# Designing an antibody against cold shock domain-containing protein E1

How can one binding surface suit exposed aromatic rings, charges of both signs and loops whose backbones need hydrogen-bond partners? That is the problem at this site on cold shock domain-containing protein E1, an RNA-binding protein. Every structure and binding effect here is computed, and none of these antibodies has been made or tested.

Target sequence: GSSGSSGLRRATVECVKDQFGFINYEVGDSKKLFFHVKEVQDGIELQAGDEVEFSVILNQRTGKCSACNVWRVSGPSSG

Starting antibody Fv: VH: EVQLQQSGAELVRPGALVKLSCKASGFTFTNKFVHWVKQRPEQGLEWIGWIRPSSGFTIYDPRFRGKASITADTSSNTAYLQLSSLTSEDAAVYYCATEEWSLEYNTFYWGQGTTLTVSA VL: DIQMTQSPSSLFASLGGKVTITCKASQDVYDFVAWFQHKPGKGPRLLIHYGSRLQPGIPSRFSGSGSGRDYSFSISNLEPEDIATYYCLQDLYINTFGGGTKLEIK

Modelled complex:
Amino acid sequence: GSSGSSGLRRATVECVKDQFGFINYEVGDSKKLFFHVKEVQDGIELQAGDEVEFSVILNQRTGKCSACNVWRVSGPSSG
Amino acid sequence: EVQLQQSGAELVRPGALVKLSCKASGFTFTNKFVHWVKQRPEQGLEWIGWIRPSSGFTIYDPRFRGKASITADTSSNTAYLQLSSLTSEDAAVYYCATEEWSLEYNTFYWGQGTTLTVSA
Amino acid sequence: DIQMTQSPSSLFASLGGKVTITCKASQDVYDFVAWFQHKPGKGPRLLIHYGSRLQPGIPSRFSGSGSGRDYSFSISNLEPEDIATYYCLQDLYINTFGGGTKLEIK
């Protein structure tokens, strides 16, 4: 169905700067996937190494992909 | 109808603290972002920060860290801007705005502004 | 810190004419540029989102374009109601308004 399984991807956060970041997920020729922090559904502050679940959307004007509906599923030091 | 109602004009003394409010009616803050913007007559617009009311997460312009504190109360549909250690440079009109953000579509609703005067 | 250098700071134009305002970011802002109209006594009005997306209810004579660091905003077929100050905003590296462009019609 539409919940969780439709187009959802998982990968780790590479970095977060100011109010955007990159996920270690390759799309086309891009080695990393952009996201805006407003896409983080819990509003939490993500950090490098966090595992996230997300969808990929196409920016119609530029042809570039970015992440949307981002959720943290685990952190880098999960114990 | 969607509206943002900001608190009334404030006259305060230097060094004081003030808390401005911004109440939404006709919608809830769920999945919204609330922004605060400062406007001085000859200075243009300055963005202060935003809050995601559902989580309390905030982002501030570095120039306003230590000056501004943004909070929200989802039960009352009200966001707040607290300004501390007021000086004449803080005298301005302060706007709140709500944003329903997406990458492809955006909606902004603005309050009417609150005038803050700082008297020596 | 990212800068948004908006040009010109003021602009005179004729009714029915066309004006173009530019904003240059100090680094790539990945199309995260919005354009606002601000008239005295009112809150700003969002015209363009995400570089080029015209907001509902905004006349098609307003347009935005650009990419990377270089963004443009145009108003064609100028009308008296267009007298205002216009601002770009980048909303990727925190949020930064450009310095504004005061449009006057002579």
């Amino acid at each position: 169905g539409s919940s969780g399984s439709s187009g959802l991807r998982r990968a780790t956060v590479e970095c977060v700067k100011d109010q955007f970041g990159f996920i270690n997920y390759e799309v086309g020729d891009s080695k990393k996937l952009f996201f805006h922090v407003k896409e983080v559904q819990d509003g939490i502050e993500l950090q490098a190494g966090d595992e996230v679940e997300f969808s990929v959307i196409l920016n119609q004007r530029t042809g570039k992909c970015s992440a949307c509906n981002v959720w943290r599923v685990s952190g880098p030091s999960s114990g | 109808e969607v509206q943002l109602q900001q608190s009334g004009a404030e006259l305060v003394r230097p060094g004081a603290l003030v808390k401005l409010s911004c109440k939404a009616s006709g919608f809830t803050f769920t999945n919204k972002f609330v922004h605060w913007v400062k406007q001085r007559p000859e200075q243009g617009l300055e963005w202060i920060g935003w809050i995601r009311p559902s989580s309390g997460f905030t982002i501030y312009d570095p120039r306003f860290r230590g000056k501004a504190s943004i909070t929200a109360d989802t039960s009352s549909n009200t966001a707040y801007l607290q300004l501390s250690s007021l000086t004449s440079e803080d005298a301005a009109v302060y706007y709140c705005a709500t944003e329903e953000w997406s990458l492809e579509y955006n909606t902004f609703y603005w309050g009417q502004g609150t005038t803050l005067t700082v008297s020596a | 810190d990212i800068q948004m250098t908006q040009s010109p700071s003021s602009l005179f134009a004729s009714l029915g004419g066309k004006v173009t305002i530019t904003c240059k970011a100090s680094q790539d802002v990945y199309d995260f540029v919005a354009w606002f109209q601000h008239k005295p006594g009112k809150g700003p009005r969002l015209l363009i989102h995400y570089g080029s997306r015209l907001q509902p209810g905004i006349p098609s004579r307003f347009s935005g374009s650009g990419s990377g660091r270089d963004y443009s905003f145009s108003i064609s077929n100028l009308e008296p109601e267009d007298i205002a100050t216009y601002y770009c905003l980048q909303d990727l590296y925190i949020n930064t308004f450009g310095g504004g462009t005061k449009l006057e019609i002579k």

Numbering is sequential along each chain. Antibody residues are marked heavy or light, and all others belong to the target. Each candidate is built on and compared with the baseline, the best design so far, which at first is the starting antibody.

## Candidate 1

What follows from changing heavy phenylalanine 33 to lysine and light isoleucine 94 to valine?

Result: The candidate is far less likely to bind, by the model, and has no reliable pose. In the baseline, heavy Phe33 lies against Lys38, while light Ile94 touches Asp18 and hydrogen-bonds to Gln19 through backbone. Placing lysine beside Lys38 may cause repulsion, though neither mutation is tried alone.

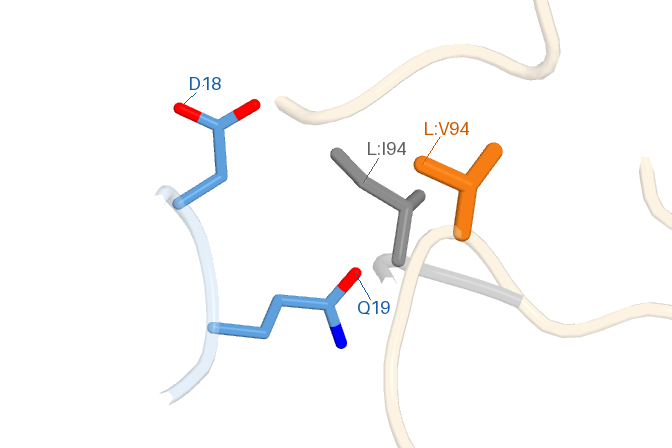
Light isoleucine 94 to valine near Asp18 and Gln19, with the old side chain gray, the new one orange and target residues blue. The close-ups each come from a single predicted structure, whose polar contacts are dashed; the text goes by what most predictions agree on, which may be fewer bonds.

## Candidate 2

How does the antibody fare with heavy tryptophan 50 to glutamine, light phenylalanine 32 to threonine and light isoleucine 94 to asparagine?

Result: The modelled interaction gets much weaker, and the placement is uncertain. Heavy Trp50 normally hydrogen-bonds to Gln19 and covers Val37 and Lys38, and light Phe32 meets Phe34 and His36. Smaller polar side chains probably cannot replace those broad ring surfaces.

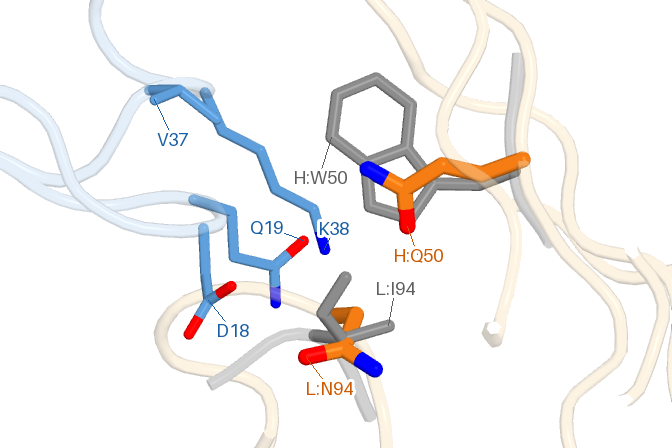
Heavy tryptophan 50 to glutamine and light isoleucine 94 to asparagine, overlaid on the baseline pose near Asp18, Gln19, Val37 and Lys38.

## Candidate 3

What about heavy phenylalanine 33 to leucine, heavy arginine 52 to proline and light tyrosine 30 to glycine?

Result: The set is predicted to weaken binding sharply, leaving no trustworthy pose. Heavy Arg52 donates hydrogen bonds to the backbone of Val40 and Gln41, which proline cannot do. The ring beside Lys38 also goes, whereas light Tyr30 has no steady contact to lose.

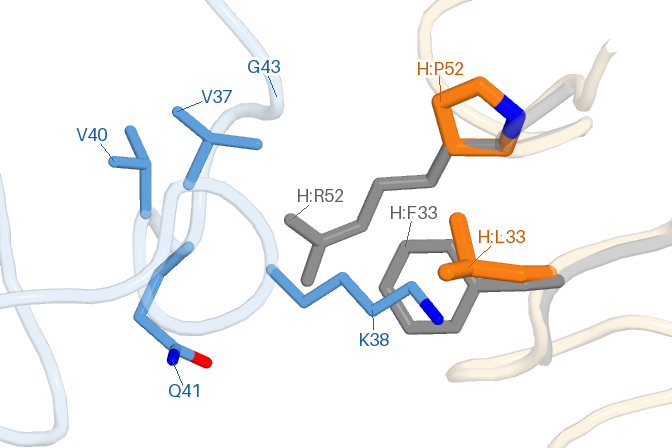
Heavy arginine 52 to proline and phenylalanine 33 to leucine, overlaid on the baseline pose near Lys38, Val40 and Gln41.

## Candidate 4

What happens with heavy histidine 35 to threonine, arginine 52 to valine and serine 55 to aspartate, plus light isoleucine 94 to methionine?

Result: This is computed to be highly unfavorable, with no dependable complex. Like proline, valine lacks the donors of heavy Arg52. Aspartate also brings negative charge to where heavy Ser55 touches Gly43, in an already acidic loop. Either could contribute.

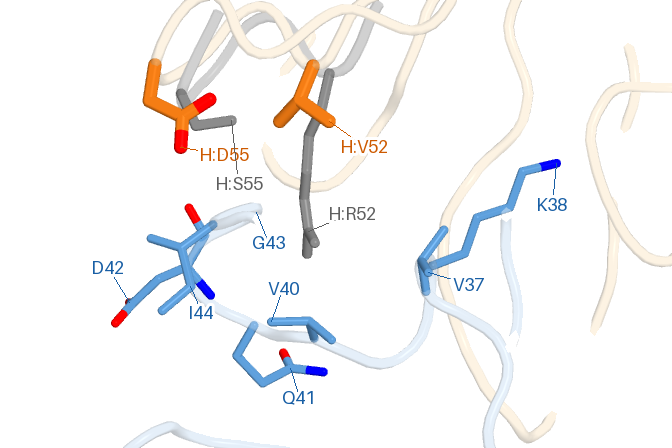
Heavy arginine 52 to valine and serine 55 to aspartate, overlaid on the baseline pose near Val40, Gln41, Asp42 and Gly43.

## Candidate 5

How do heavy phenylalanine 57 to histidine and light isoleucine 94 to glutamine affect the design?

Result: The modelled interaction gets weaker. Heavy His57 keeps the contact with Glu45 and adds a hydrogen bond to it. Light Gln94 hydrogen-bonds to Asp18 but loses the backbone bond to Gln19. The new bonds may not repay the cost of taking polar groups out of water.

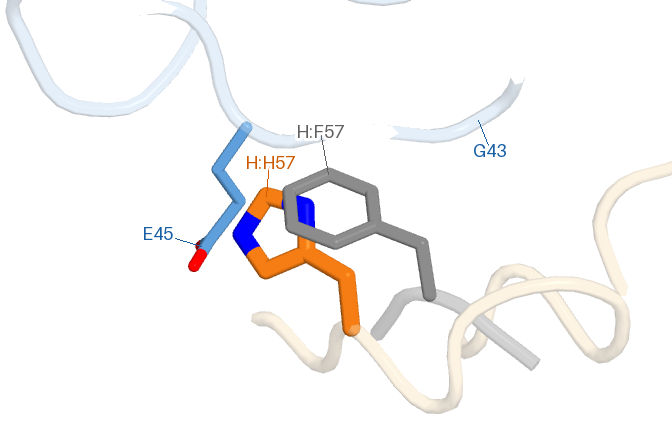
Heavy phenylalanine 57 to histidine near Gly43 and Glu45.

## Candidate 6

What comes of heavy threonine 107 to serine, light glutamine 55 to alanine and light leucine 92 to alanine?

Result: The candidate is more likely to bind, by the model, and becomes the baseline. Only light position 92 has steady target contacts. Alanine there gives up Phe34, keeps Phe20 and forms a backbone-to-backbone hydrogen bond with Gln19. Light Tyr30 reaches Phe20, and light Tyr93 gains Asp18 and takes over the Gln19 backbone bond from light Ile94. A smaller side chain may let the loop settle differently, though the other mutations could matter too.

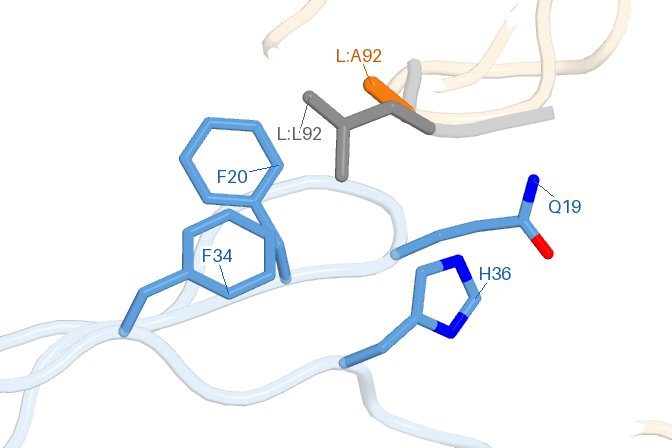
Light leucine 92 to alanine near Gln19, Phe20, Phe34 and His36.

## Candidate 7

What is the effect of heavy phenylalanine 33 to proline with light tyrosine 50 to threonine?

Result: Predicted binding is far weaker, and the model cannot place the antibody reliably. Proline removes the ring against Lys38, and threonine is probably too short to keep the hydrogen bond from light Tyr50 to Asn59.

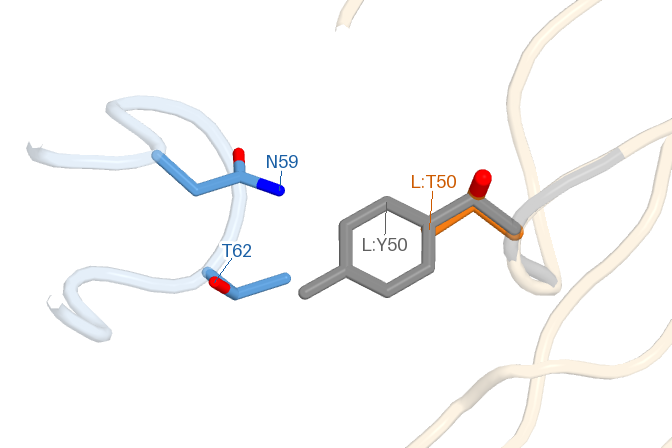
Light tyrosine 50 to threonine, overlaid on the baseline pose near Asn59 and Thr62.

## Candidate 8

How does the design respond to light arginine 53 to glutamine and light aspartate 91 to leucine?

Result: The pair is predicted to strengthen binding, and both mutations join the baseline. Light Arg53 sits near Arg61, so neutral glutamine plausibly relieves repulsion. Light Leu91 keeps the backbone bond to Gln19 but loses the one to His36, along with aspartate's salt bridge to Lys38. Elsewhere, heavy Leu103 and heavy Glu104 gain contact with Asn59. That salt bridge appears dispensable in this combination.

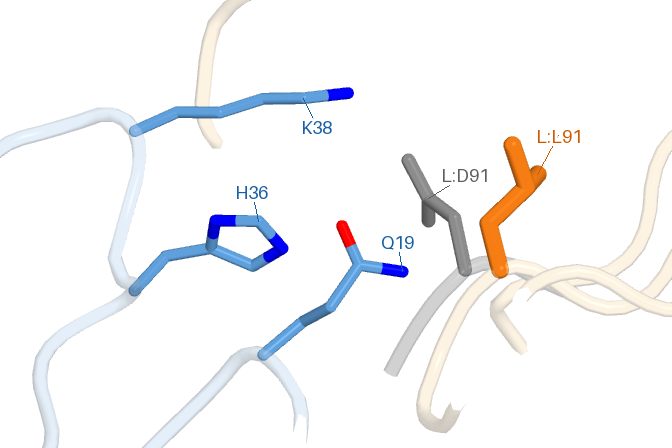
Light aspartate 91 to leucine near Gln19, His36 and Lys38.

## Candidate 9

What if the light chain takes tyrosine 50 to glycine, leucine 91 to valine, tyrosine 93 to glycine and asparagine 95 to tyrosine?

Result: Binding is far less likely, by the model, and no clear pose emerges. The glycines remove the rings of light Tyr50, now against Arg61, and light Tyr93, against Asp18 and Phe20. The side chain of light Asn95, which hydrogen-bonds to Gln19, goes too. Lost contact and looser loops could both contribute.

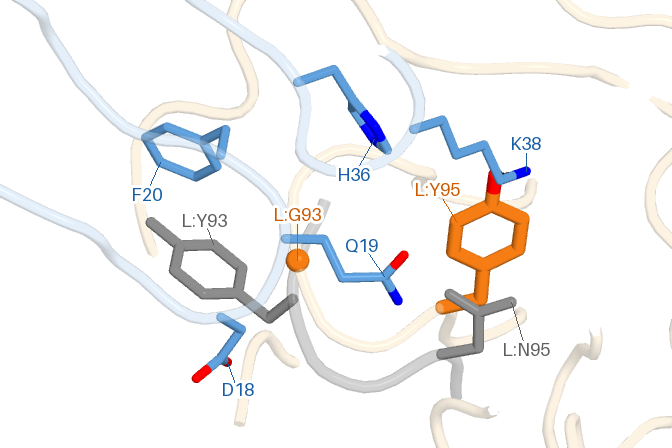
Light tyrosine 93 to glycine and asparagine 95 to tyrosine near Asp18, Gln19 and Phe20.

## Candidate 10

Where do heavy tryptophan 101 to tyrosine, light tyrosine 93 to arginine and light isoleucine 94 to arginine lead?

Result: They are computed to be unfavorable. Both arginines form salt bridges with Asp18, and heavy Tyr101 still meets His36, Lys38 and Glu39. However, heavy Glu104 loses Asn59 and Gln60. Exposed salt bridges may be worth too little to offset that loss and the smaller ring.

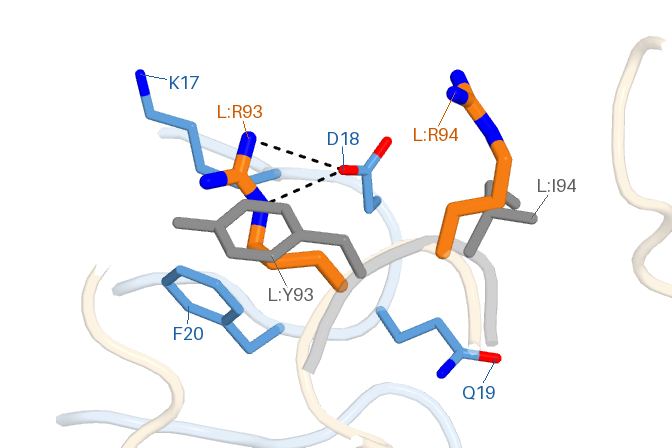
Light tyrosine 93 to arginine and isoleucine 94 to arginine near Lys17, Asp18, Gln19 and Phe20.

## Candidate 11

What follows from heavy phenylalanine 33 to proline, heavy glutamate 99 to isoleucine and light glutamine 53 to lysine?

Result: The modelled interaction gets much weaker, with its geometry unresolved. The mutations remove both the ring beside Lys38 and its salt-bridge partner, heavy Glu99, and return positive charge near Arg61. Each is a plausible cost.

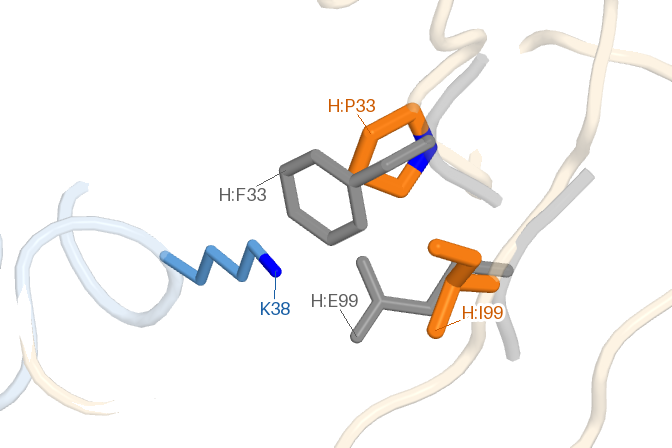
Heavy phenylalanine 33 to proline and glutamate 99 to isoleucine, overlaid on the baseline pose near Lys38.

## Candidate 12

How does the heavy chain fare with phenylalanine 33 to leucine, isoleucine 59 to glutamine and leucine 103 to phenylalanine?

Result: These are predicted to weaken binding greatly, and the pose is unreliable. Heavy Leu103 touches Ile57 and makes backbone bonds to Asn59 and Arg61, while heavy Ile59 only grazes the target. Because heavy Phe33 is replaced again, this says little about a ring at heavy position 103.

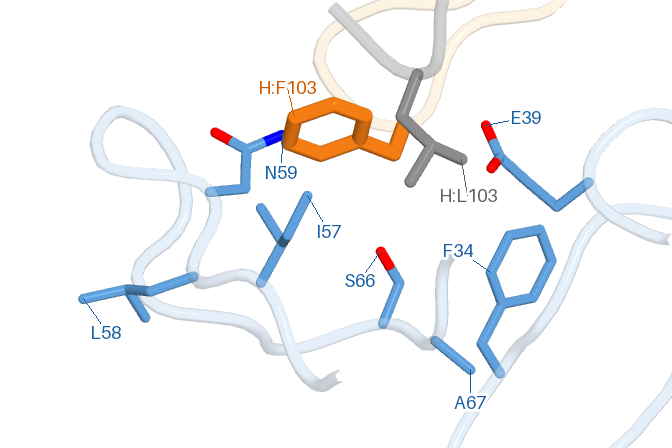
Heavy leucine 103 to phenylalanine near Phe34, Glu39, Ile57 and Asn59.

## Candidate 13

What about heavy isoleucine 59 to valine, tryptophan 101 to tyrosine and glutamate 104 to alanine, with light alanine 92 to tyrosine?

Result: The candidate is less likely to bind, by the model. Light Tyr92 gains contact with Phe20 and Phe34, and heavy Tyr101 keeps tryptophan's partners. Heavy Ala104, though, loses Asn59 and Gln60, and heavy Leu103 loses its bond to Arg61. A looser hold on that loop may outweigh the added ring.

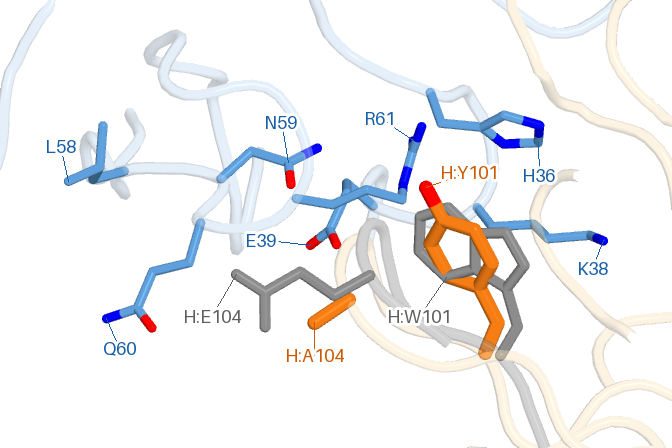
Heavy tryptophan 101 to tyrosine and glutamate 104 to alanine near His36, Lys38, Glu39, Asn59 and Gln60.

## Candidate 14

What happens when the heavy chain takes phenylalanine 29 to isoleucine, leucine 103 to tyrosine, tyrosine 105 to serine and asparagine 106 to serine?

Result: The modelled interaction gets stronger, and all these mutations enter the baseline. Heavy Tyr103 keeps leucine's contacts and extends across Phe34, His36, Glu39, Asn59, Ser66 and Ala67. It also hydrogen-bonds to the backbone of His36 and Ala67. A ring with a hydroxyl tip seems well suited to this partly polar surface. The other mutated positions have no steady target contact, but could act indirectly.

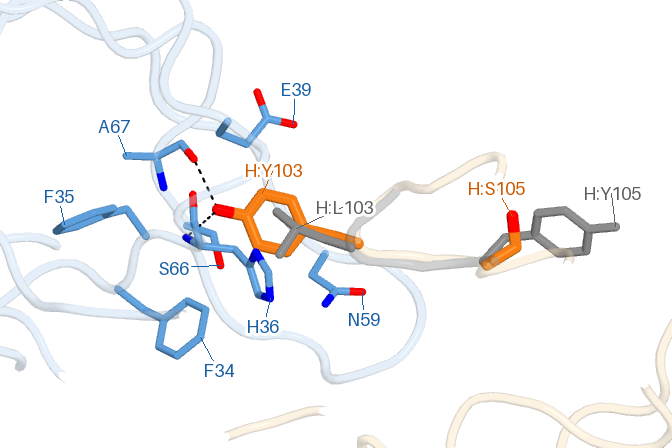
Heavy leucine 103 to tyrosine and tyrosine 105 to serine near Phe34, His36, Glu39, Ser66 and Ala67.

## Candidate 15

What is the effect of heavy tyrosine 103 to methionine and light tyrosine 93 to isoleucine?

Result: The pair is computed to be strongly unfavorable. Heavy Met103 reaches only Glu39 and Ile57, and tyrosine's hydrogen bonds give way to a backbone bond with Glu39. Light Ile93 keeps Phe20 but loses Asp18 and Gln19. Nonpolar bulk alone seems a poor substitute for these tyrosines.

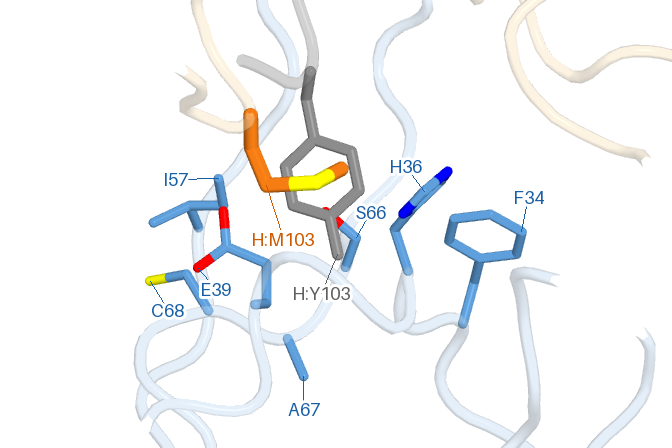
Heavy tyrosine 103 to methionine near Phe34, His36, Glu39, Ile57 and Ala67.

## Candidate 16

What comes of heavy isoleucine 59 to glutamate and heavy glutamate 104 to leucine?

Result: Predicted binding weakens drastically, and the antibody has no convincing placement. Leucine cannot reproduce the hydrogen bond from the heavy Glu104 side chain to the Gln60 backbone. Heavy Glu59 may also be repelled by nearby Asp18.

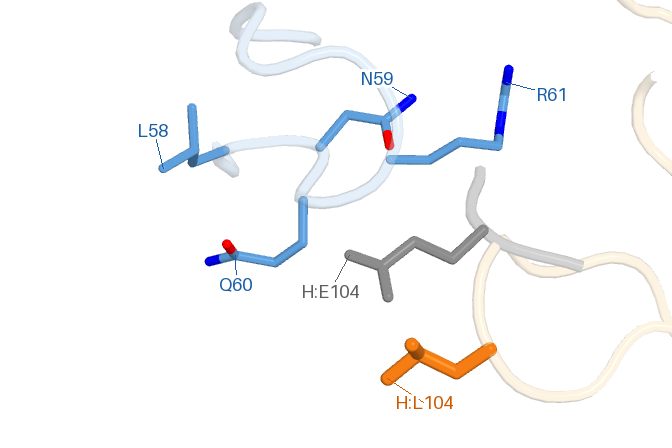
Heavy glutamate 104 to leucine, overlaid on the baseline pose near Asn59, Gln60 and Arg61.

## Candidate 17

How do heavy phenylalanine 57 to tyrosine, heavy tyrosine 103 to leucine, light leucine 91 to glutamine and light isoleucine 94 to arginine perform together?

Result: They are predicted to weaken binding. Light Gln91 adds a backbone bond to His36, and light Arg94 forms a salt bridge with Asp18. But heavy Tyr57 keeps Glu45 while losing Gly43 and Ile44, and heavy Leu103 has only a backbone bond to Glu39. Losing the broad footprint of heavy Tyr103 is a likely contributor.

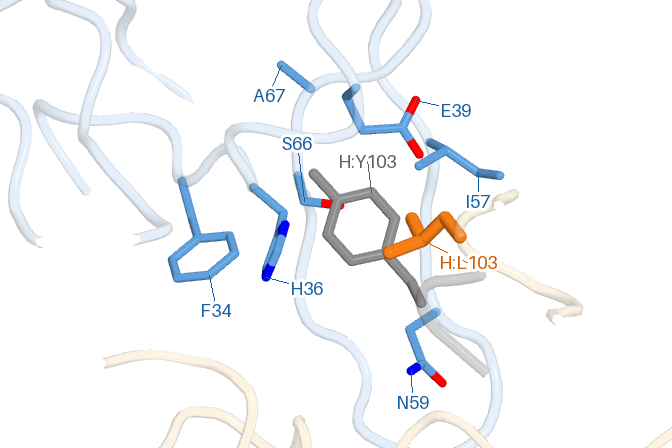
Heavy tyrosine 103 to leucine near Phe34, His36, Glu39, Ile57 and Ala67.

## What the predictions favor

The best design is candidate 14, which also carries the mutations of candidates 6 and 8. By the model, it is far more likely to bind than the starting antibody, and its interface is confidently predicted.

Final sequence: VH: EVQLQQSGAELVRPGALVKLSCKASGFTITNKFVHWVKQRPEQGLEWIGWIRPSSGFTIYDPRFRGKASITADTSSNTAYLQLSSLTSEDAAVYYCATEEWSYESSSFYWGQGTTLTVSA VL: DIQMTQSPSSLFASLGGKVTITCKASQDVYDFVAWFQHKPGKGPRLLIHYGSQLAPGIPSRFSGSGSGRDYSFSISNLEPEDIATYYCLQLAYINTFGGGTKLEIK

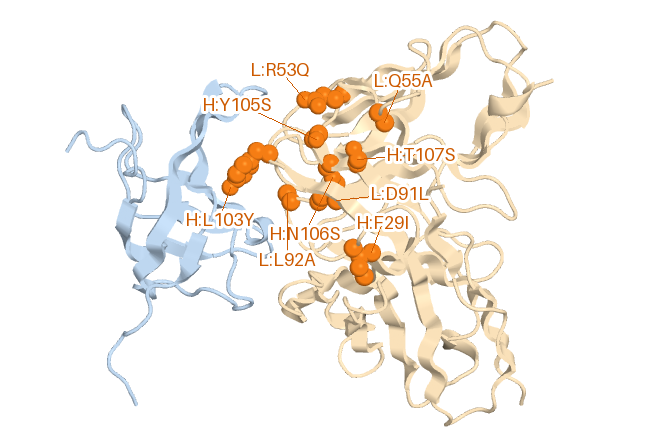
The whole final complex, with the target pale blue, the antibody pale orange and side chains that differ from the start as orange spheres.

Since mutations always come in groups, preferences at single positions are inferences. The predictions favor surrounding Lys38 with the rings of heavy Phe33, Trp50 and Trp101 and the negative charge of heavy Glu99. They favor tyrosine at heavy position 103, spanning the surface from Phe34 and His36 to Ala67, and rings at light positions 30, 32 and 93 against Phe20, Phe34 and His36.

Around this core, the favored design offers hydrogen-bond partners: heavy Arg52 for the Lys38 and Val40 backbone, heavy Glu104 for the Gln60 backbone, and light Asn95 and the neighboring backbone for Gln19. It has nonpolar side chains at heavy position 57 and light positions 91 and 94, a small one at light position 92, and a neutral one at light position 53.

The predictions argue against replacing the central rings, putting positive charge beside Lys38 or Arg61, and trading established contacts for extra salt bridges to Asp18.